Fitting a helical minibinder to a charged face of a repair enzyme

A protein surface that mixes small hydrophobic side chains with lysines and acids poses an awkward chemical problem. A binder has to cover the greasy parts while leaving the charges beside them with either a partner or access to water. The site here is such a surface, made of helix, strand and loop, on protein-L-isoaspartate O-methyltransferase from Hyphomicrobiales, an enzyme that helps repair damaged proteins. All structures and binding effects described here are computed, and none has been checked by experiment.

The target sequence: MTDNETLRQRMVDNQIRTRDVTDRELIQAFLNVPRERFVSGVQQPFAYSDLDLPLESPGRVLLSPALLGRIIQAMEITPKEVVLDLGCGRGYASALMARLAEAVVSVEPDEELRHAAEANMVSLKIDNVAIVEGSLTEGYPSEGPYDAILIAGGIEVIPPAIFEQLSEYGRLAAIEMNGEAGRVMLYSRVGTHVSGRPVLDATAPIIPGFERKREFVF

The starting binder: DDDDDDDDDIRRYRGLIKALGPSHRRMIDVAIADGDDDDDIRSYLRRVEGTVRRLSSRISQRLRRR

The binder has 66 residues and two helices. The first lies across the target's strands and a neighboring helix, while the second mostly meets loops. Every mutation is in the binder, and each mutant is built from and compared with the current lead, initially this starting design.

We begin with p.Tyr44Phe, in the second helix. The tyrosine rests against the target's Val122 and Lys125 and makes a hydrogen bond to the backbone of Ile126. The change is expected to help a great deal, and this mutant becomes the current lead. Phenylalanine keeps both packing contacts without the hydrogen bond, and the binder's Arg12 now also touches the target's Val82. The ring seems to be the useful part: a hydroxyl must shed water to enter an interface, and this one may not have repaid that cost.

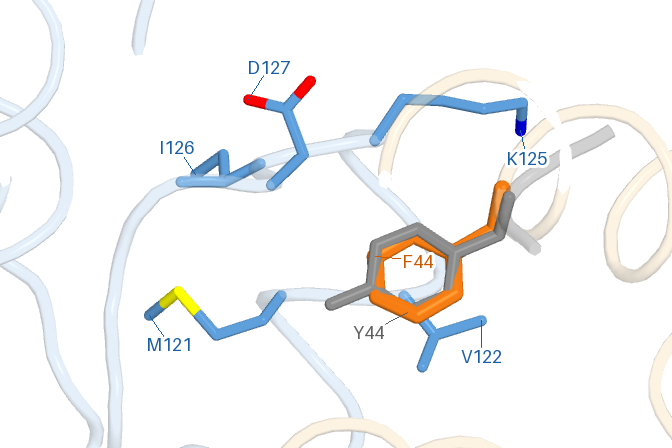
The p.Tyr44Phe site with target Val122, Lys125 and Ile126, showing the old side chain in gray, the new one in orange and target residues in blue. The close-ups each come from a single predicted structure, whose polar contacts are dashed; the text counts only contacts that most of the models share.

Next comes p.Val30Thr in the first helix, where valine sits against His115 and Ala119 of the target's helix. This one is expected to hurt, and it is dropped. Threonine keeps only the His115 contact, and the binder's Ala31 loses touch with the target's Val122. The two side chains are nearly the same shape, so the likely trouble is a hydroxyl where a methyl group used to pack, perhaps along with a small shift of the helix.

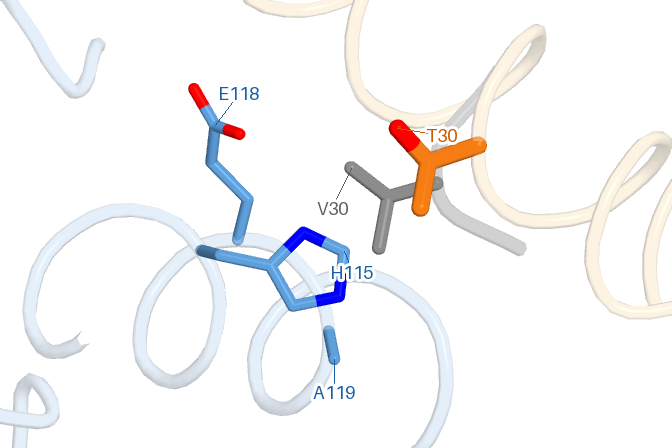
The p.Val30Thr site with target His115, Glu118 and Ala119.

In p.Arg12Phe + p.Ala31Val, two distant spots on the first helix change together. Arg12 forms a salt bridge with the target's Asp147 and leans on Val82, while Ala31 meets the target's Val122. The pair is expected to hurt badly and is discarded. The model no longer places the binder with confidence, so there are no new contacts to read. Losing the salt bridge or crowding a snug alanine site could each be responsible.

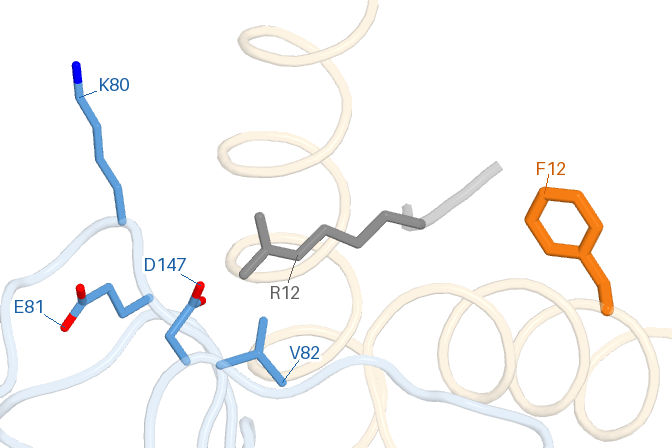
The p.Arg12Phe change overlaid on the current lead's pose, near target Lys80, Glu81, Val82 and Asp147.

The mutation p.Leu55Phe replaces a second-helix leucine that lies against the target's Glu102. It is expected to help, and the current lead takes it on. Phenylalanine packs on the same glutamate, and the binder's Tyr13 now both touches and hydrogen-bonds to Glu102. A glutamate has a short hydrocarbon stem beneath its charge, and a broad ring may cover that stem better while helping the tyrosine settle into place.

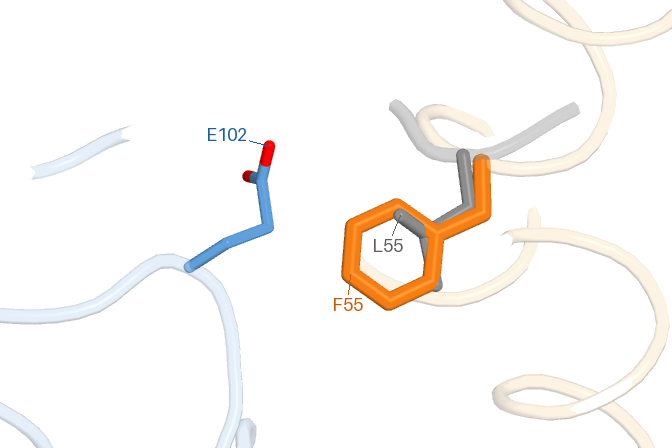
The p.Leu55Phe site with target Glu102.

With p.Gly15Ala + p.Ala19Val, two positions one turn apart on the first helix grow slightly. Gly15 only grazes the target's Glu143, and Ala19 rests against it. Together they are expected to help, so both join the current lead. Ala15 now packs on Glu143, and Val19 keeps that contact while reaching Val105 and Ala130 on the target's strands. The added carbon plausibly fills spare room, and alanine also favors a helix more than glycine does. Neither mutation is tested alone, so the credit belongs to the pair.

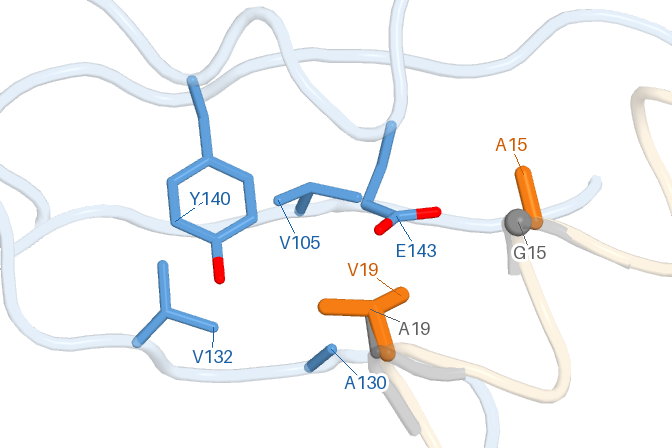
The p.Gly15Ala + p.Ala19Val sites with target Val105, Ala130, Val132, Tyr140 and Glu143.

The following mutant is p.Asp7Asn + p.Val30Thr. Asp7 has no lasting contact with the target, whereas Val30 in the current lead touches the target's His115, Glu118 and Ala119. A large loss of binding is expected, and neither mutation is kept. No reliable pose emerges. Threonine is the natural suspect given its earlier showing, though this pair alone cannot clear the asparagine.

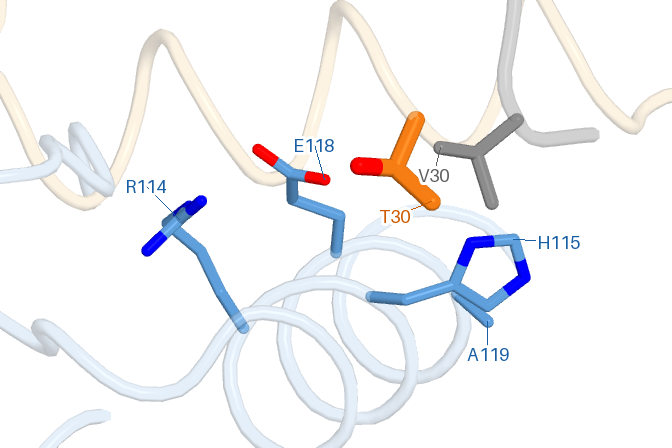
The p.Val30Thr change overlaid on the current lead's pose, near target Arg114, His115, Glu118 and Ala119.

Then there is p.Arg26His, in the first helix. The arginine makes a salt bridge with the target's Glu118 and a hydrogen bond to the backbone of Ile131. Histidine is expected to hurt severely, leaving the current lead as it is. The binder's placement becomes uncertain. Histidine is shorter, stiffer and mostly uncharged, so it may fit poorly where arginine could bend, but no modeled contacts are available to confirm that.

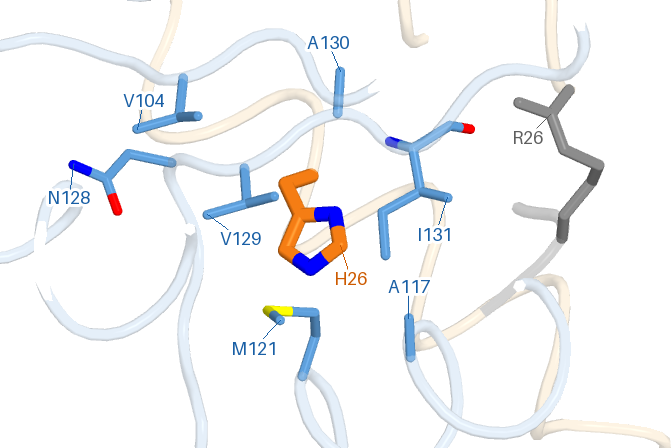
The p.Arg26His change overlaid on the current lead's pose, with target residues including Met121, Val129, Ala130 and Ile131.

Now p.Val30Thr is made by itself on the current lead, again replacing the valine that meets the target's His115, Glu118 and Ala119. It is expected to hurt heavily and is rejected. The model finds no convincing pose, so threonine can do this much damage without any change at the binder's Asp7. The penalty is larger than in the earlier background, for reasons the contacts do not reveal, but both results suggest that this spot prefers a nonpolar side chain.

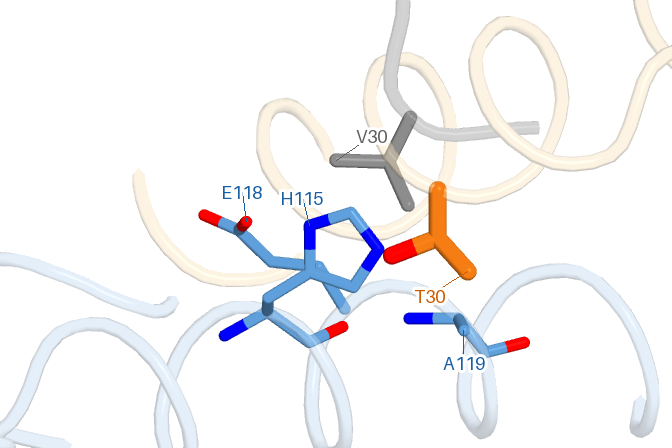
The p.Val30Thr change overlaid on the current lead's pose, beside target His115, Glu118 and Ala119.

The pair p.Met27Ser + p.Asp39Gly alters both helices. Met27 nestles among the target's Glu118, Met121, Val122 and Ile131, while Asp39 makes no regular contact with the target. This combination is expected to hurt greatly and goes no further. The binder has no dependable position in the model. Serine could leave a hydrophobic patch uncovered, and glycine could loosen the second helix.

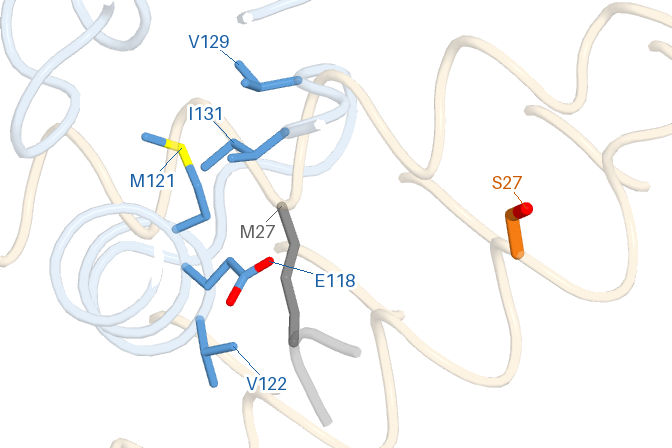
The p.Met27Ser change overlaid on the current lead's pose, near target Glu118, Met121, Val122, Val129 and Ile131.

In p.Arg26Ser + p.Ser43Glu, the arginine that bonds to the target's Glu118 and Ile131 backbone is replaced, along with a second-helix serine that touches the target's Lys125. Little difference in binding is expected, so the current lead stays. Ser26 hydrogen-bonds to Glu118, Glu43 packs on Lys125, and the binder's Val19 picks up the target's Tyr140. The salt bridge is evidently dispensable in this combination, which hints that histidine's problem was shape more than lost charge. It is also possible that Glu43, beside a positive lysine, offsets a cost of the serine.

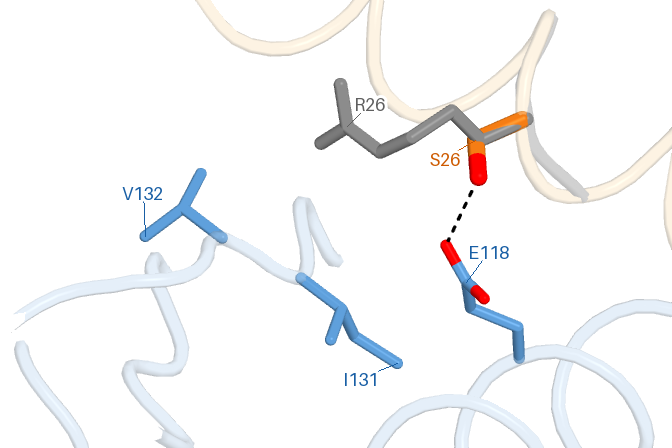
The p.Arg26Ser site with target Glu118, Ile131 and Val132.

On its own, p.Met27Ser shortens the side chain that spans the target's Glu118, Met121, Val122 and Ile131. It is expected to hurt sharply and is set aside. Again the complex cannot be modeled with confidence, this time with the binder's Asp39 intact. Methionine's long, flexible, nonpolar chain probably fills the space between the target's helix and strand in a way that a small polar residue cannot.

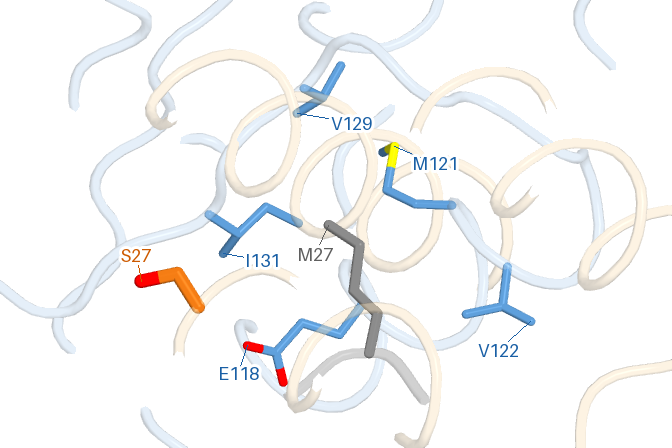
The p.Met27Ser change overlaid on the current lead's pose, among target Glu118, Met121, Val122, Val129 and Ile131.

In the loop between the binder's helices, p.Asp36Leu replaces an aspartate that just brushes the target's Val122. The expected effect is about neutral, and the mutation is not adopted. Leucine does pack on the target's Val122 and Ser123, and the binder's Asp34 comes up against the target's His115. Extra contact need not improve predicted binding, perhaps because a residue at the rim stays partly exposed to water.

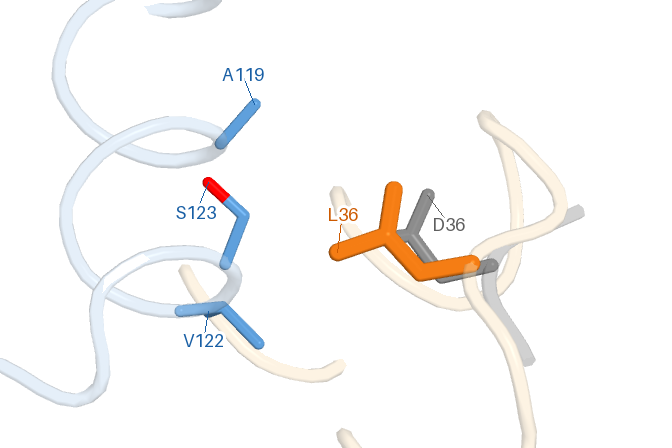
The p.Asp36Leu site with target Ala119, Val122 and Ser123.

At the binder's amino terminus, p.Asp1Ser changes a residue with no stable hold on the target. Binding is expected to stay much the same, and the aspartate remains. Serine makes no steady contact either, as fits a position away from the interface.

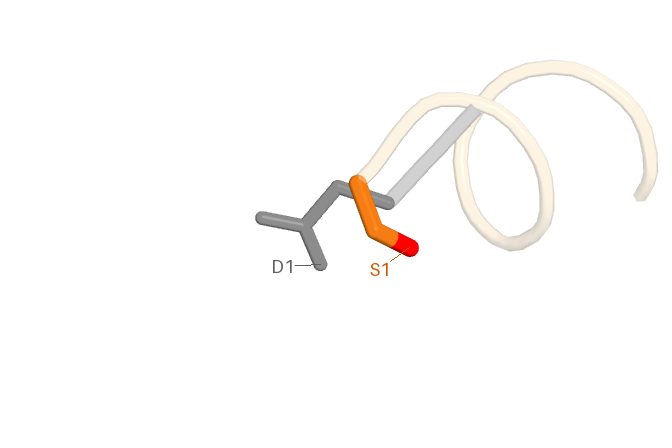
The p.Asp1Ser site, with no target residue close enough to draw.

The mutant p.Met27Ser + p.Val48Ser changes the methionine lying on the target's Glu118, Met121, Val122 and Ile131, plus a second-helix valine that touches the target's Asp127. It is expected to hurt substantially, and the current lead stands. No trustworthy pose is found. Since serine at binder position 27 does this alone, the result says little about Val48.

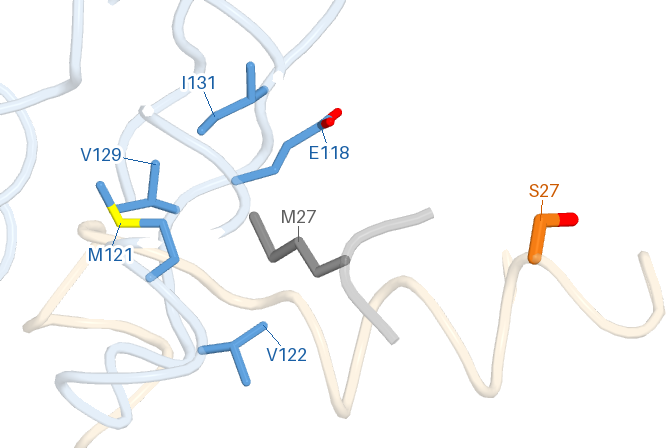
The p.Met27Ser half of this pair overlaid on the current lead's pose, with target Glu118, Met121, Val122, Val129 and Ile131.

With p.Ser23Asp, the change falls on a first-helix serine that sits on the target's Ala130 and hydrogen-bonds to the backbone of Ile131. Aspartate is expected to hurt a lot and is not retained. The model cannot settle on a bound arrangement. A small hydroxyl can donate a hydrogen bond in tight quarters, whereas a carboxylate is bulkier, normally cannot donate, and is costly to pull out of water. Any of these could explain the result.

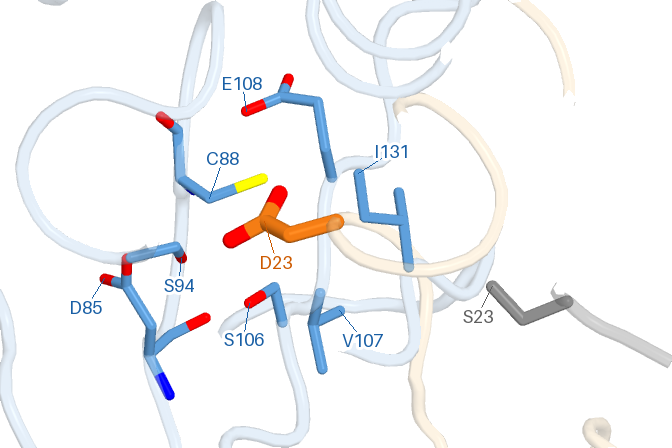
The p.Ser23Asp change overlaid on the current lead's pose, with target residues including Ser106, Val107, Glu108 and Ile131.

The mutation p.Phe44Ser removes the ring that lies against the target's Val122 and Lys125. Here the change is expected to hurt markedly, so phenylalanine stays. The binder is left without a well-defined pose. Tyrosine and phenylalanine both support a modeled complex, which suggests that this position needs bulk to cover the valine and the lysine's hydrocarbon stem, preferably without a hydroxyl.

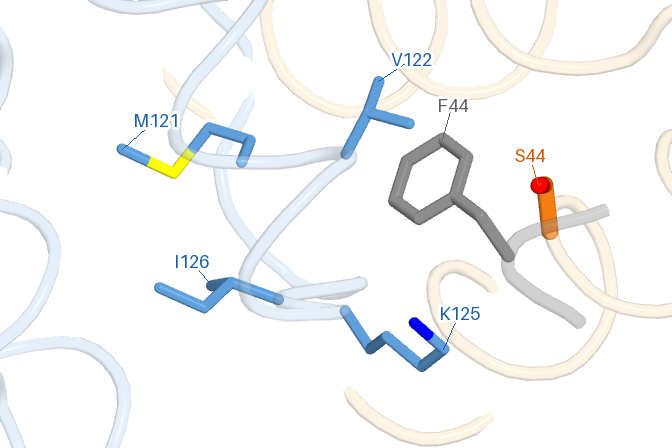
The p.Phe44Ser change overlaid on the current lead's pose, near target Met121, Val122, Lys125 and Ile126.

The best design overall carries p.Gly15Ala + p.Ala19Val + p.Tyr44Phe + p.Leu55Phe. It is predicted to bind far better than the starting design, and its interface is modeled with confidence.

Its sequence: DDDDDDDDDIRRYRALIKVLGPSHRRMIDVAIADGDDDDDIRSFLRRVEGTVRRFSSRISQRLRRR

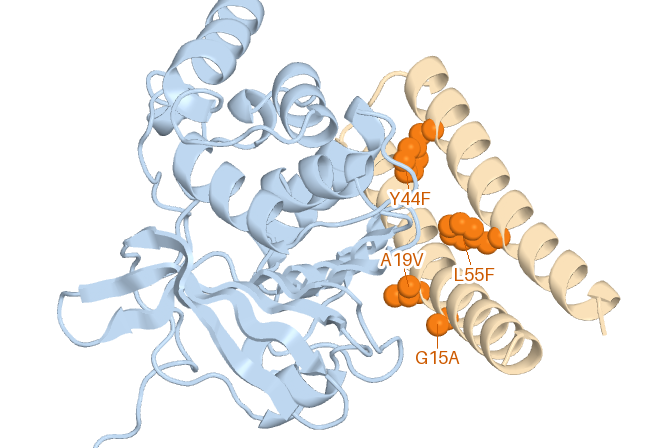
The final complex, with the target in pale blue, the binder in pale orange and the side chains that differ from the start as orange spheres.

For this target, the predictions favor a nonpolar core built on binder positions 27, 30 and 44: a long hydrophobic side chain against the target's Met121, Val122 and Ile131, a valine over His115 and Ala119, and a phenyl ring on Val122 and Lys125. They also favor phenylalanine at binder position 55 beside the target's Glu102, and alanine and valine together at positions 15 and 19 near the target's Glu143. Binder position 23 appears to need a small, neutral hydrogen-bonding group for the target's Ile131 backbone.

Around that core, the binder's Arg12, Asp40, Arg47 and Arg58 form modeled salt bridges with the target's Asp147, Lys125, Asp127 and Glu102, respectively, although none is tested in isolation. Binder position 26 takes arginine, or serine when paired with Glu43. The predictions argue against serine at 27 or 44, threonine at 30, aspartate at 23, histidine at 26, and phenylalanine at 12 combined with valine at 31, and they show no clear gain from the changes tried at the binder's terminus and connecting loop.